Researcher: A methionine on a strand of the target sits amid hydrophobic side chains from a 75-residue minibinder. The target is a Tli4 family T6SS immunity protein from Klebsiella quasipneumoniae.

Target sequence: MKESLLGEYEMTVKYLNKYGIEINFSMGNGPYRETPLLKKDHRVMEGSYGTTLYKGSRKVNGFDAVEWLVRENRISEGIPMTSYTFTLIINEDRVGGVTPLEVNMIYTSQEKSSDELLSESELVAAWQHITETLEYHKSW

Starting binder: MSDPPLEFAMGFGNRAALIRQLARSLDISEAEAAELLDSQAEAPIGSGRVQVSYRSRDDDDVPADEWRLRFKLPA

Folding the sequences together gives this model.
């Protein structure tokens, strides 16, 4: 029987840098598949306060990838707050049996002084740099 | 003068292999890596912090594709 070779796992690496950018990497080999990223309901991705900055497809390290970049603006206790949630999924269709990799970047203006805030253009540039420099290849 | 690239392997189907790689990536003992993983605590790496969580439905002996993840941290 090959049932043991079909075992399921889920792994997440969360990294928080000194500027408050949180990057999450998630991978799981379960048989369940979510709705494709670009086919998700805008209300699911944007919520009540979000705006899509970009959604589309690109290549990452030779794999097809899809991404959806959302900015959220809300007022909390009279204070304007901006949050960013960027999502990329590499190889969502599992081409070649390669397990998809999901990457999320999260950044919020909460608890940061105006001098410490990264701009939207800086965040998009960081996202592009991080995702374009990923090395995602089979070890063995 | 940026931090060196972070390197993590993803897709482990084996807890022992994950512990060895985490110990190497964070420059800590395997015992410390195991405790970090069990407690889900954050650990310092470069100028930031990292947290790793891993969950397997069954025992960790099921082989899985092992992938390497390397990226450069924003300055």
């Amino acid at each position: 029987m090959k049932e043991s070779l079909l075992g399921e796992y889920e792994m997440t690496v969360k990294y928080l840098n000194k500027y408050g950018i949180e990057i999450n990497f998630s991978m799981g080999n379960g048989p369940y598949r979510e709705t494709p990223l670009l086919k998700k309901d805008h209300r699911v991705m944007e919520g009540s306060y979000g705006t899509t900055l970009y959604k589309g497809s690109r290549k990452v390290n030779g794999f097809d990838a899809v991404e959806w970049l959302v900015r959220e603006n809300r007022i909390s206790e009279g204070i304007p707050m901006t949050s960013y949630t960027f999502t990329l999924i590499i190889n969502e269709d599992r081409v070649g049996g390669v397990t998809p990799l999901e990457v999320n970047m999260i950044y919020t203006s909460q608890e940061k002084s105006s001098d410490e805030l990264l701009s939207e253009s800086e965040l998009v540039a960081a996202w592009q740099h991080i995702t374009e420099t990923l090395e995602y290849h089979k070890s063995w | 003068m940026s931090d060196p690239p972070l390197e993590f392997a993803m897709g482990f189907g084996n807890r022992a292999a994950l512990i060895r790689q985490l110990a190497r990536s964070l420059d800590i003992s395997e015992a410390e890596a195991a405790e970090l993983l069990d407690s889900q605590a954050e650990a310092p790496i470069g100028s930031g912090r990292v947290q790793v969580s891993y969950r397997s439905r069954d025992d960790d002996d099921v082989p899985a594709d092992e992938w390497r993840l390397r990226f450069k941290l924003p300055a």

How do they fit together?

Modeller: Every structure and binding outcome here is computed, not measured. That methionine is target Met11, surrounded by binder Met10, Phe12, Leu18 and Tyr54. The binder's third strand pairs through backbone hydrogen bonds with the target from Glu8 to Leu16, and its fourth with the target from Glu135 to Ser139.

Researcher: Call the best binder so far the parent sequence. Is the p.Glu66Leu variant likely to gain or lose affinity against it?

Modeller: Likely neither; predicted affinity holds, and the parent sequence stays. On the fourth strand, Glu66 touches target Ser139 and Trp140 and forms a backbone hydrogen bond with Ser139. Leucine retains only the Ser139 packing, so the rest seems dispensable here.

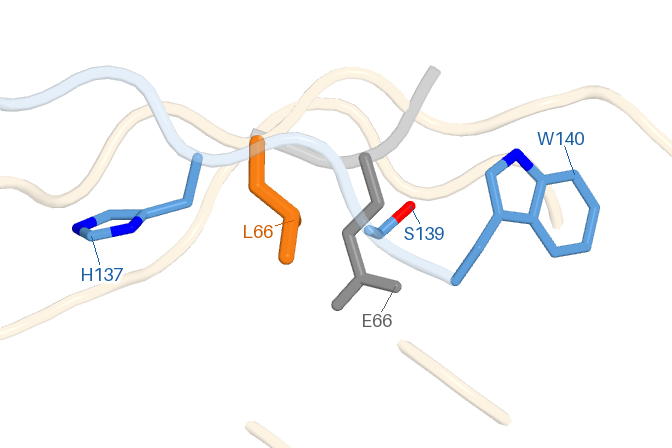
The p.Glu66Leu edit, with the old side chain gray, the new one orange, and target His137, Ser139 and Trp140 blue. Dashes in these pictures mark polar contacts in a single prediction; the text counts only contacts that most of the models share.

Researcher: Is binding preserved with p.Ala75Glu?

Modeller: Essentially preserved, in the prediction, and the edit is not kept. The binder's last residue goes from grazing target Tyr19 to hydrogen bonding with it through the backbone, which may be worth little at a mobile chain end.

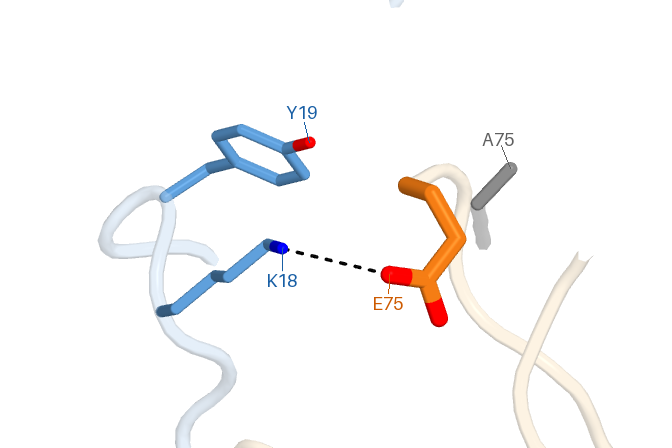
The p.Ala75Glu edit beside target Lys18 and Tyr19.

Researcher: How does binding shift, if at all, with p.Ala64Leu?

Modeller: Predicted binding doesn't shift, so alanine stays. This loop position has no stable partner until leucine reaches target Leu6. However, binder Trp67 loses target His137 and Lys138, and binder Arg68 loses its backbone pairing with His137. The changes may cancel.

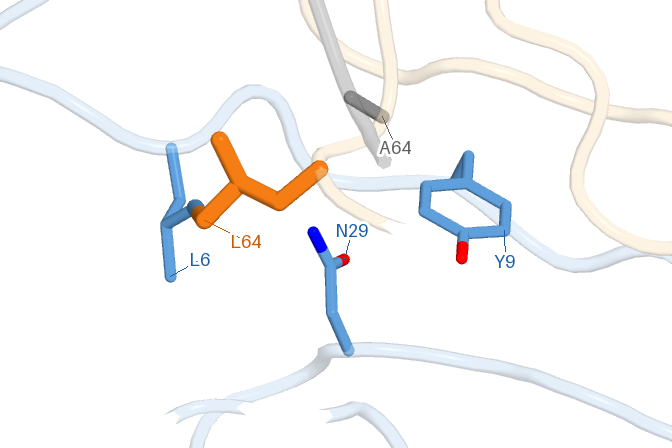
The p.Ala64Leu edit with target Leu6, Tyr9 and Asn29.

Researcher: How should p.Pro63Ile rank against the parent sequence?

Modeller: Level in predicted binding, and it is set aside. The loop proline rests against target Leu5, whereas isoleucine only brushes target Leu6, suggesting that the Leu5 contact contributes little.

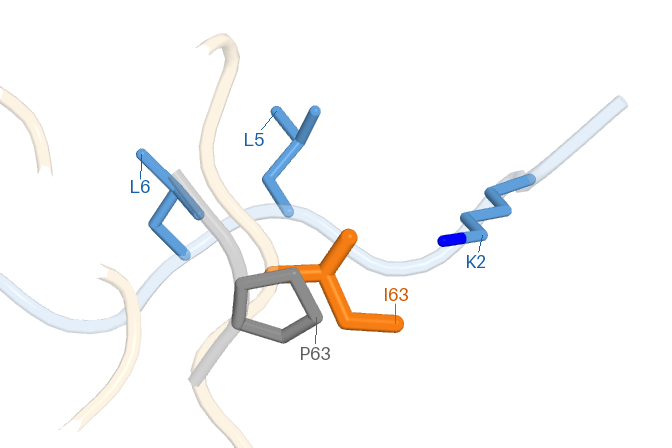
The p.Pro63Ile edit near target Lys2, Leu5 and Leu6.

Researcher: Does p.Lys72Ser tighten or loosen the complex?

Modeller: Neither; the modelled complex is about as tight, and lysine stays. On the fourth strand, it skims target His129, Ile130 and Thr133. Serine settles against Thr133 and makes a backbone hydrogen bond to it, without evident benefit.

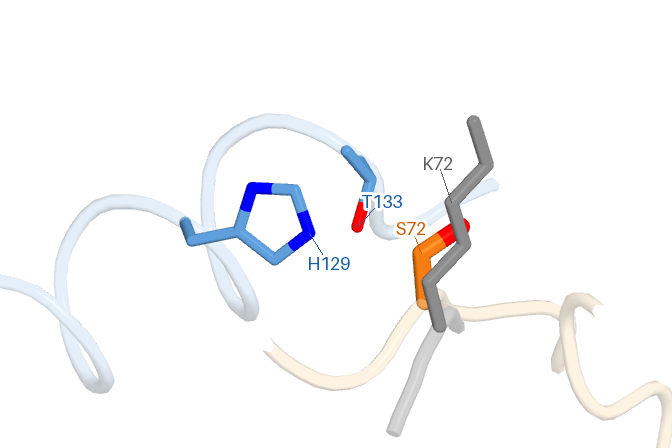
The p.Lys72Ser edit with target His129 and Thr133.

Researcher: Predict the direction in which p.Leu18Val shifts affinity.

Modeller: Upward; affinity likely rises, and this variant becomes the parent sequence. Both side chains reach from the first helix to target Met11, so the contacts don't explain the gain. Smaller valine may fit more comfortably among the residues around that methionine.

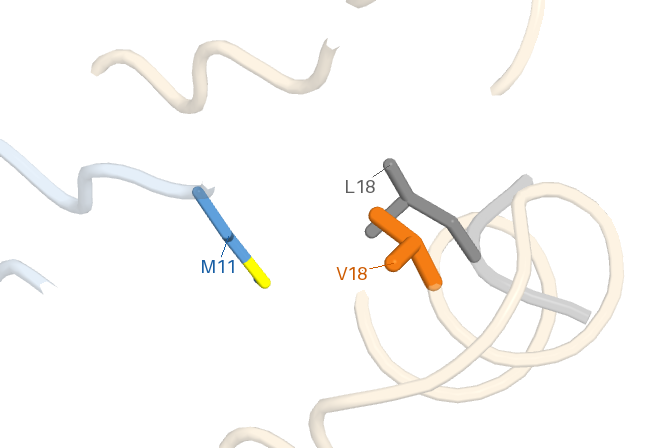
The p.Leu18Val edit beside target Met11.

Researcher: Is p.Tyr54Phe likely to gain or lose affinity against this new parent sequence?

Modeller: It is predicted to lose affinity, so tyrosine stays. Either ring on the third strand lies against target Tyr9 and Met11. The hydroxyl appears useful, though the contacts don't reveal why.

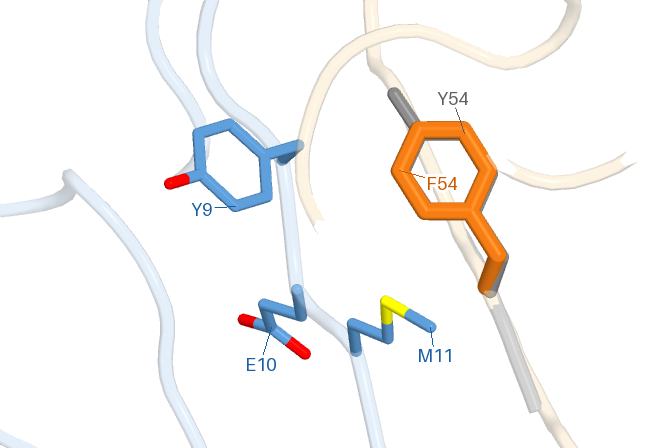
The p.Tyr54Phe edit with target Tyr9, Glu10 and Met11.

Researcher: With binder Val18 in place, is binding preserved in the p.Ala75Glu variant?

Modeller: No, predicted binding is reduced, and alanine remains. It lightly touches target Asn17 and Tyr19; glutamate only grazes Tyr19. Elsewhere, binder Met10 gains contacts, but Phe12 leaves target Met11 and Met27, and binder Asp3 loses its salt bridge to target Lys18. An edit that is neutral in one background can be costly in another.

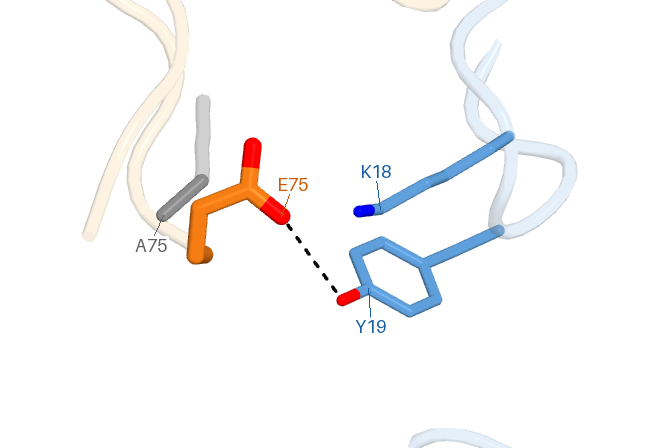
The p.Ala75Glu edit near target Lys18 and Tyr19.

Researcher: Can you tell me whether binding shifts with p.Ser56Arg?

Modeller: It shifts downward in the prediction, so serine stays. Both residues contact target Tyr9 from the third strand, and arginine adds a hydrogen bond to the backbone of target Gly7. Yet binder Gln51 loses target Lys14, and binder Tyr54 loses Tyr9. The long side chain may disturb its strand neighbours.

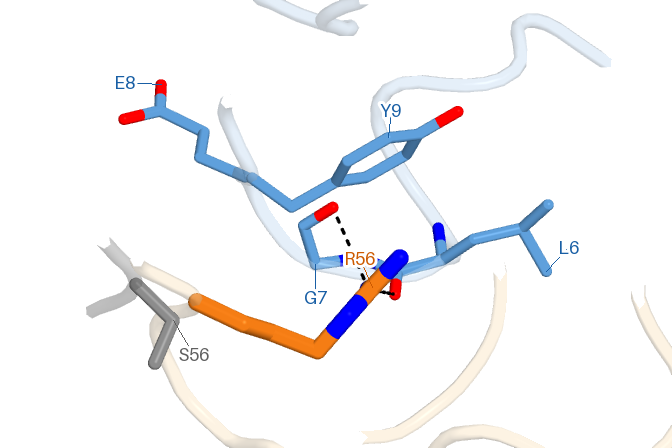
The p.Ser56Arg edit with target Leu6, Gly7, Glu8 and Tyr9.

Researcher: Where does p.Phe71Val rank against the parent sequence?

Modeller: Far above it in predicted binding, and the edit is carried forward alongside p.Leu18Val. On the fourth strand, phenylalanine contacts target Phe25 and Leu134; valine keeps both and adds Ile130. Binder Leu73 now reaches target Ile23 and Phe25, and binder Pro74 makes a backbone hydrogen bond to target Asn17, although binder Gln51 and Arg70 give up some contacts. Valine is compact and suits strands, so it plausibly lets this segment sit closer to the hydrophobic surface.

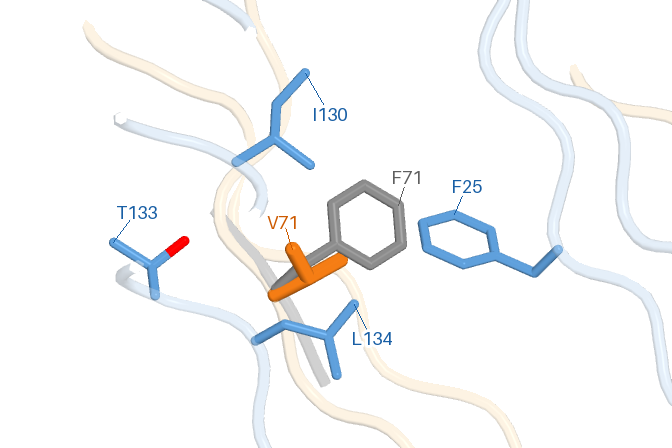
The p.Phe71Val edit among target Phe25, Ile130, Thr133 and Leu134.

Researcher: In the model, does p.Asp61Pro tighten or loosen the complex?

Modeller: It greatly loosens the modelled complex and is dropped. The loop aspartate lies against target Leu6, while proline scarcely reaches target Glu8. Neighbouring binder Val62 also loses target Gly7 and Tyr9. Proline's restricted backbone may keep the loop from following the target.

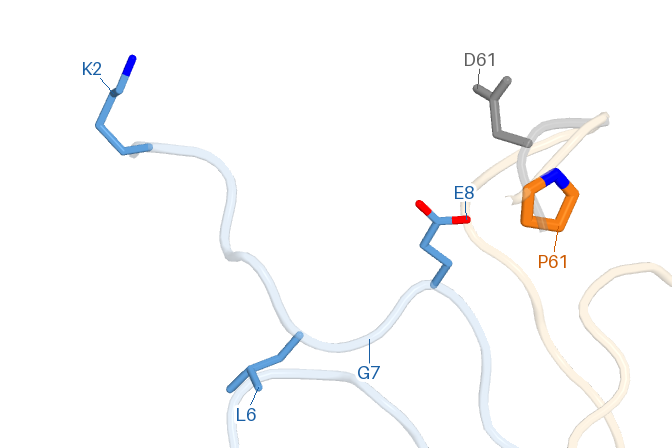
The p.Asp61Pro edit near target Leu6, Gly7 and Glu8.

Researcher: Assess whether p.Ser53Trp is likely to gain or lose affinity.

Modeller: Affinity is expected to hold, and the parent sequence stands. This third-strand position keeps its backbone pairing with target Thr12, and tryptophan adds contact with target Glu10. The backbone seems to matter more here than the side chain.

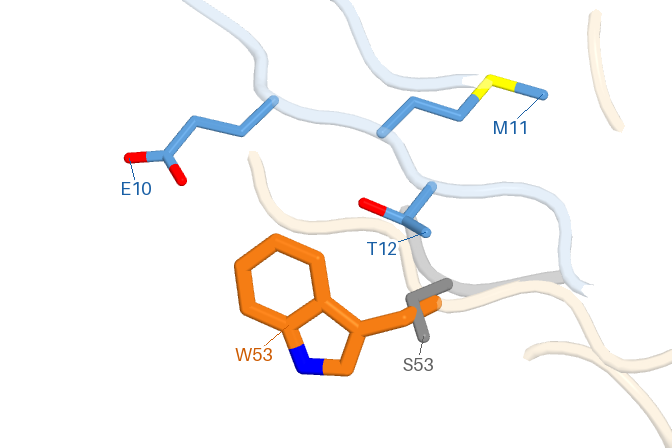
The p.Ser53Trp edit with target Glu10, Met11 and Thr12.

Researcher: Does p.Leu6Met preserve binding?

Modeller: Yes, predicted binding is essentially preserved, and leucine stays. Both side chains meet target Tyr15 from the first strand, consistent with one medium-sized hydrophobic residue standing in for another.

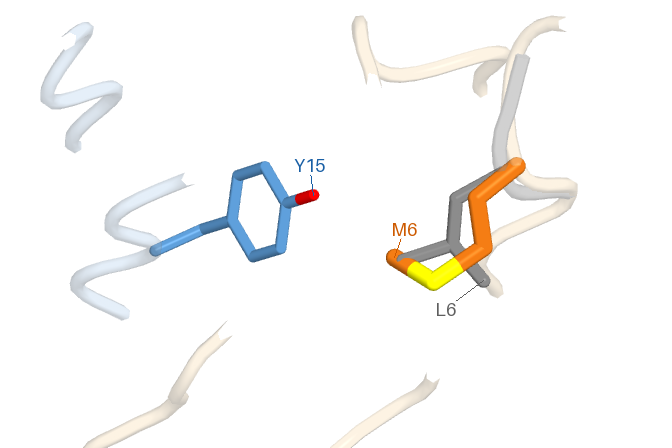
The p.Leu6Met edit beside target Tyr15.

Researcher: What shift in binding, if any, comes with p.Phe12Leu?

Modeller: A large downward shift is predicted, so phenylalanine stays. In the parent sequence, this first-strand ring spans target Met11, Met27, Leu101 and Tyr136. Leucine makes no lasting contact, and the binder moves on the target. Hydrophobicity alone seems insufficient without the ring's reach and shape.

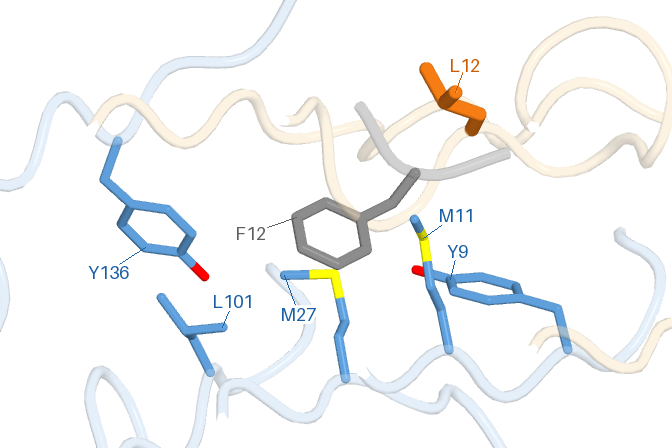
The p.Phe12Leu edit among target Tyr9, Met11, Met27, Leu101 and Tyr136.

Researcher: How does p.Phe12Pro rank against the parent sequence?

Modeller: Far below it in predicted binding, and it is discarded. Proline touches target Tyr9 but none of the ring's partners. It also lacks the backbone NH used in strand pairing, though the leucine result points to the vacated hydrophobic patch as the shared problem.

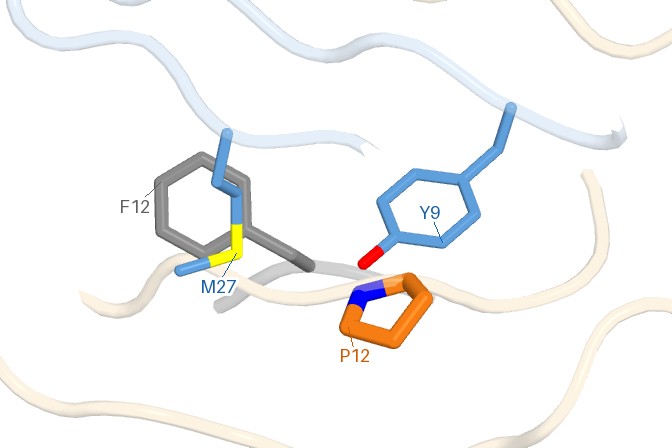
The p.Phe12Pro edit near target Tyr9 and Met27, with the old binder laid onto the new pose.

Researcher: Is the complex tighter or looser with p.Val18Tyr?

Modeller: Much looser, as modelled, so valine remains. Tyrosine still contacts target Met11, but binder Met1 loses target Tyr19 and Ile21, and the salt bridge from binder Asp3 to target Lys18 breaks. Since valine also outperforms leucine, space at this helix position is probably limited.

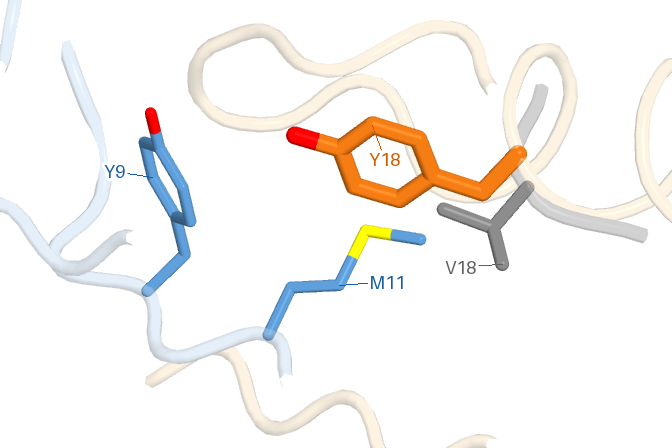
The p.Val18Tyr edit with target Tyr9 and Met11.

Researcher: Which way do you expect p.Trp67Ser to move affinity?

Modeller: Neither way; predicted affinity is about unchanged, and tryptophan stays. From the fourth strand it contacts target Val98, Thr99 and Tyr136 through Ser139. Serine keeps only Tyr136, adding a hydrogen bond to it. New contacts from binder Glu66 to target Tyr9 and Thr99 may compensate. A broad footprint need not make a side chain essential.

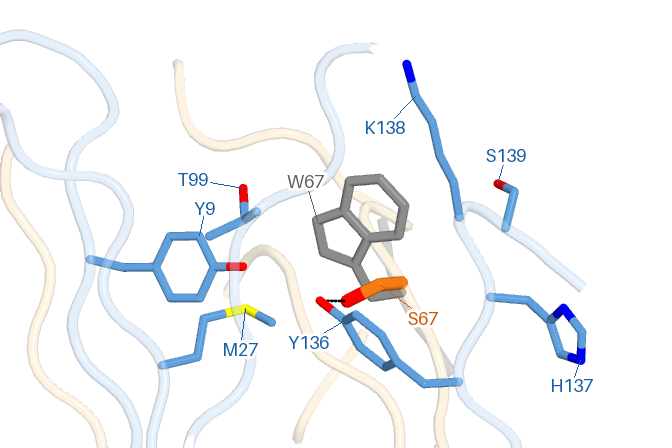
The p.Trp67Ser edit with target Thr99, Tyr136, His137, Lys138 and Ser139.

Researcher: Is p.Gly48Ala likely to gain or lose affinity?

Modeller: It is predicted to lose a great deal, and glycine stays. On the third strand, glycine skims target Tyr15, Leu16 and Asn17. Alanine presses against Tyr15, while binder Met1 and Asp3 lose contacts. The methyl group may crowd this spot, or the backbone may need angles that favor glycine.

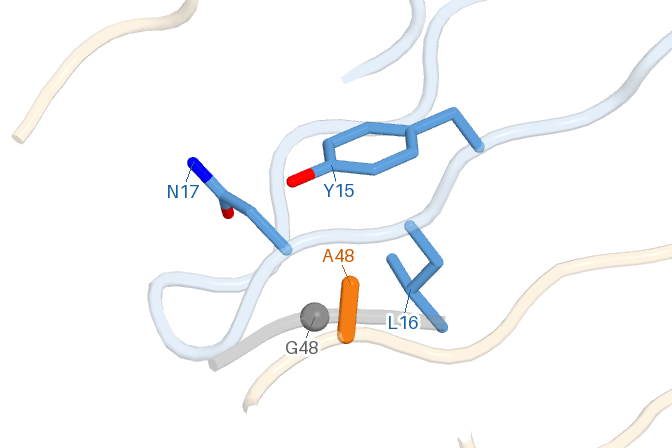
The p.Gly48Ala edit beside target Tyr15, Leu16 and Asn17.

Researcher: Is binding preserved with p.Asp65Asn?

Modeller: No, predicted binding is sharply reduced, and aspartate stays. In the loop before the fourth strand, it touches and hydrogen bonds to target Ser139; asparagine merely brushes target Trp140. Binder Met1 and Asp3 again lose contacts. The charged carboxylate may be the better acceptor for that serine, though this hardly explains the distant changes.

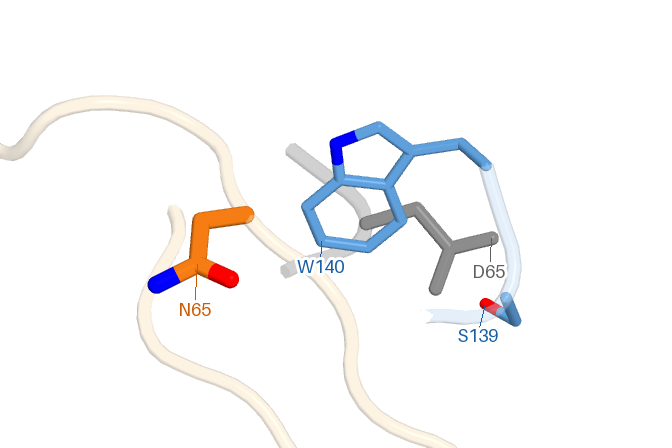
The p.Asp65Asn edit near target Ser139 and Trp140.

Researcher: Which design comes out best overall?

Modeller: The one carrying p.Leu18Val and p.Phe71Val. It is predicted to bind far better than the start, with a confidently modelled interface.

Final binder: MSDPPLEFAMGFGNRAAVIRQLARSLDISEAEAAELLDSQAEAPIGSGRVQVSYRSRDDDDVPADEWRLRVKLPA

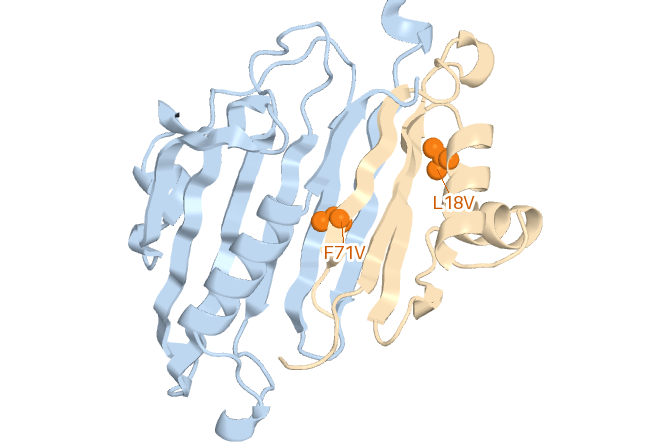
The whole final complex, with the target pale blue, the binder pale orange, and the side chains from p.Leu18Val and p.Phe71Val as orange spheres.

Researcher: What does this target want from a binder?

Modeller: The predictions favor backbone pairing along the binder's third and fourth strands, supported by hydrophobic side chains sized to their sites. That means compact valine at binder position 18 against target Met11, and at 71 against target Phe25, Ile130 and Leu134. Aromatic rings are favored at binder Phe12, spanning target Met11, Met27, Leu101 and Tyr136, and at binder Tyr54, hydroxyl included. They also favor keeping binder Gly48 and Ser56 small, Asp61 beside target Leu6, and Asp65 bonded to target Ser139.

Binder positions 6, 53, 63, 64, 66, 67 and 72 each tolerate the substitution tried, without gain. The predictions argue against bulk at 18 or 71, removing the ring at 12, proline at 61, asparagine at 65 and, with Val18 present, glutamate at 75. They also caution against judging an edit by a new local contact when it comes with losses elsewhere in the interface.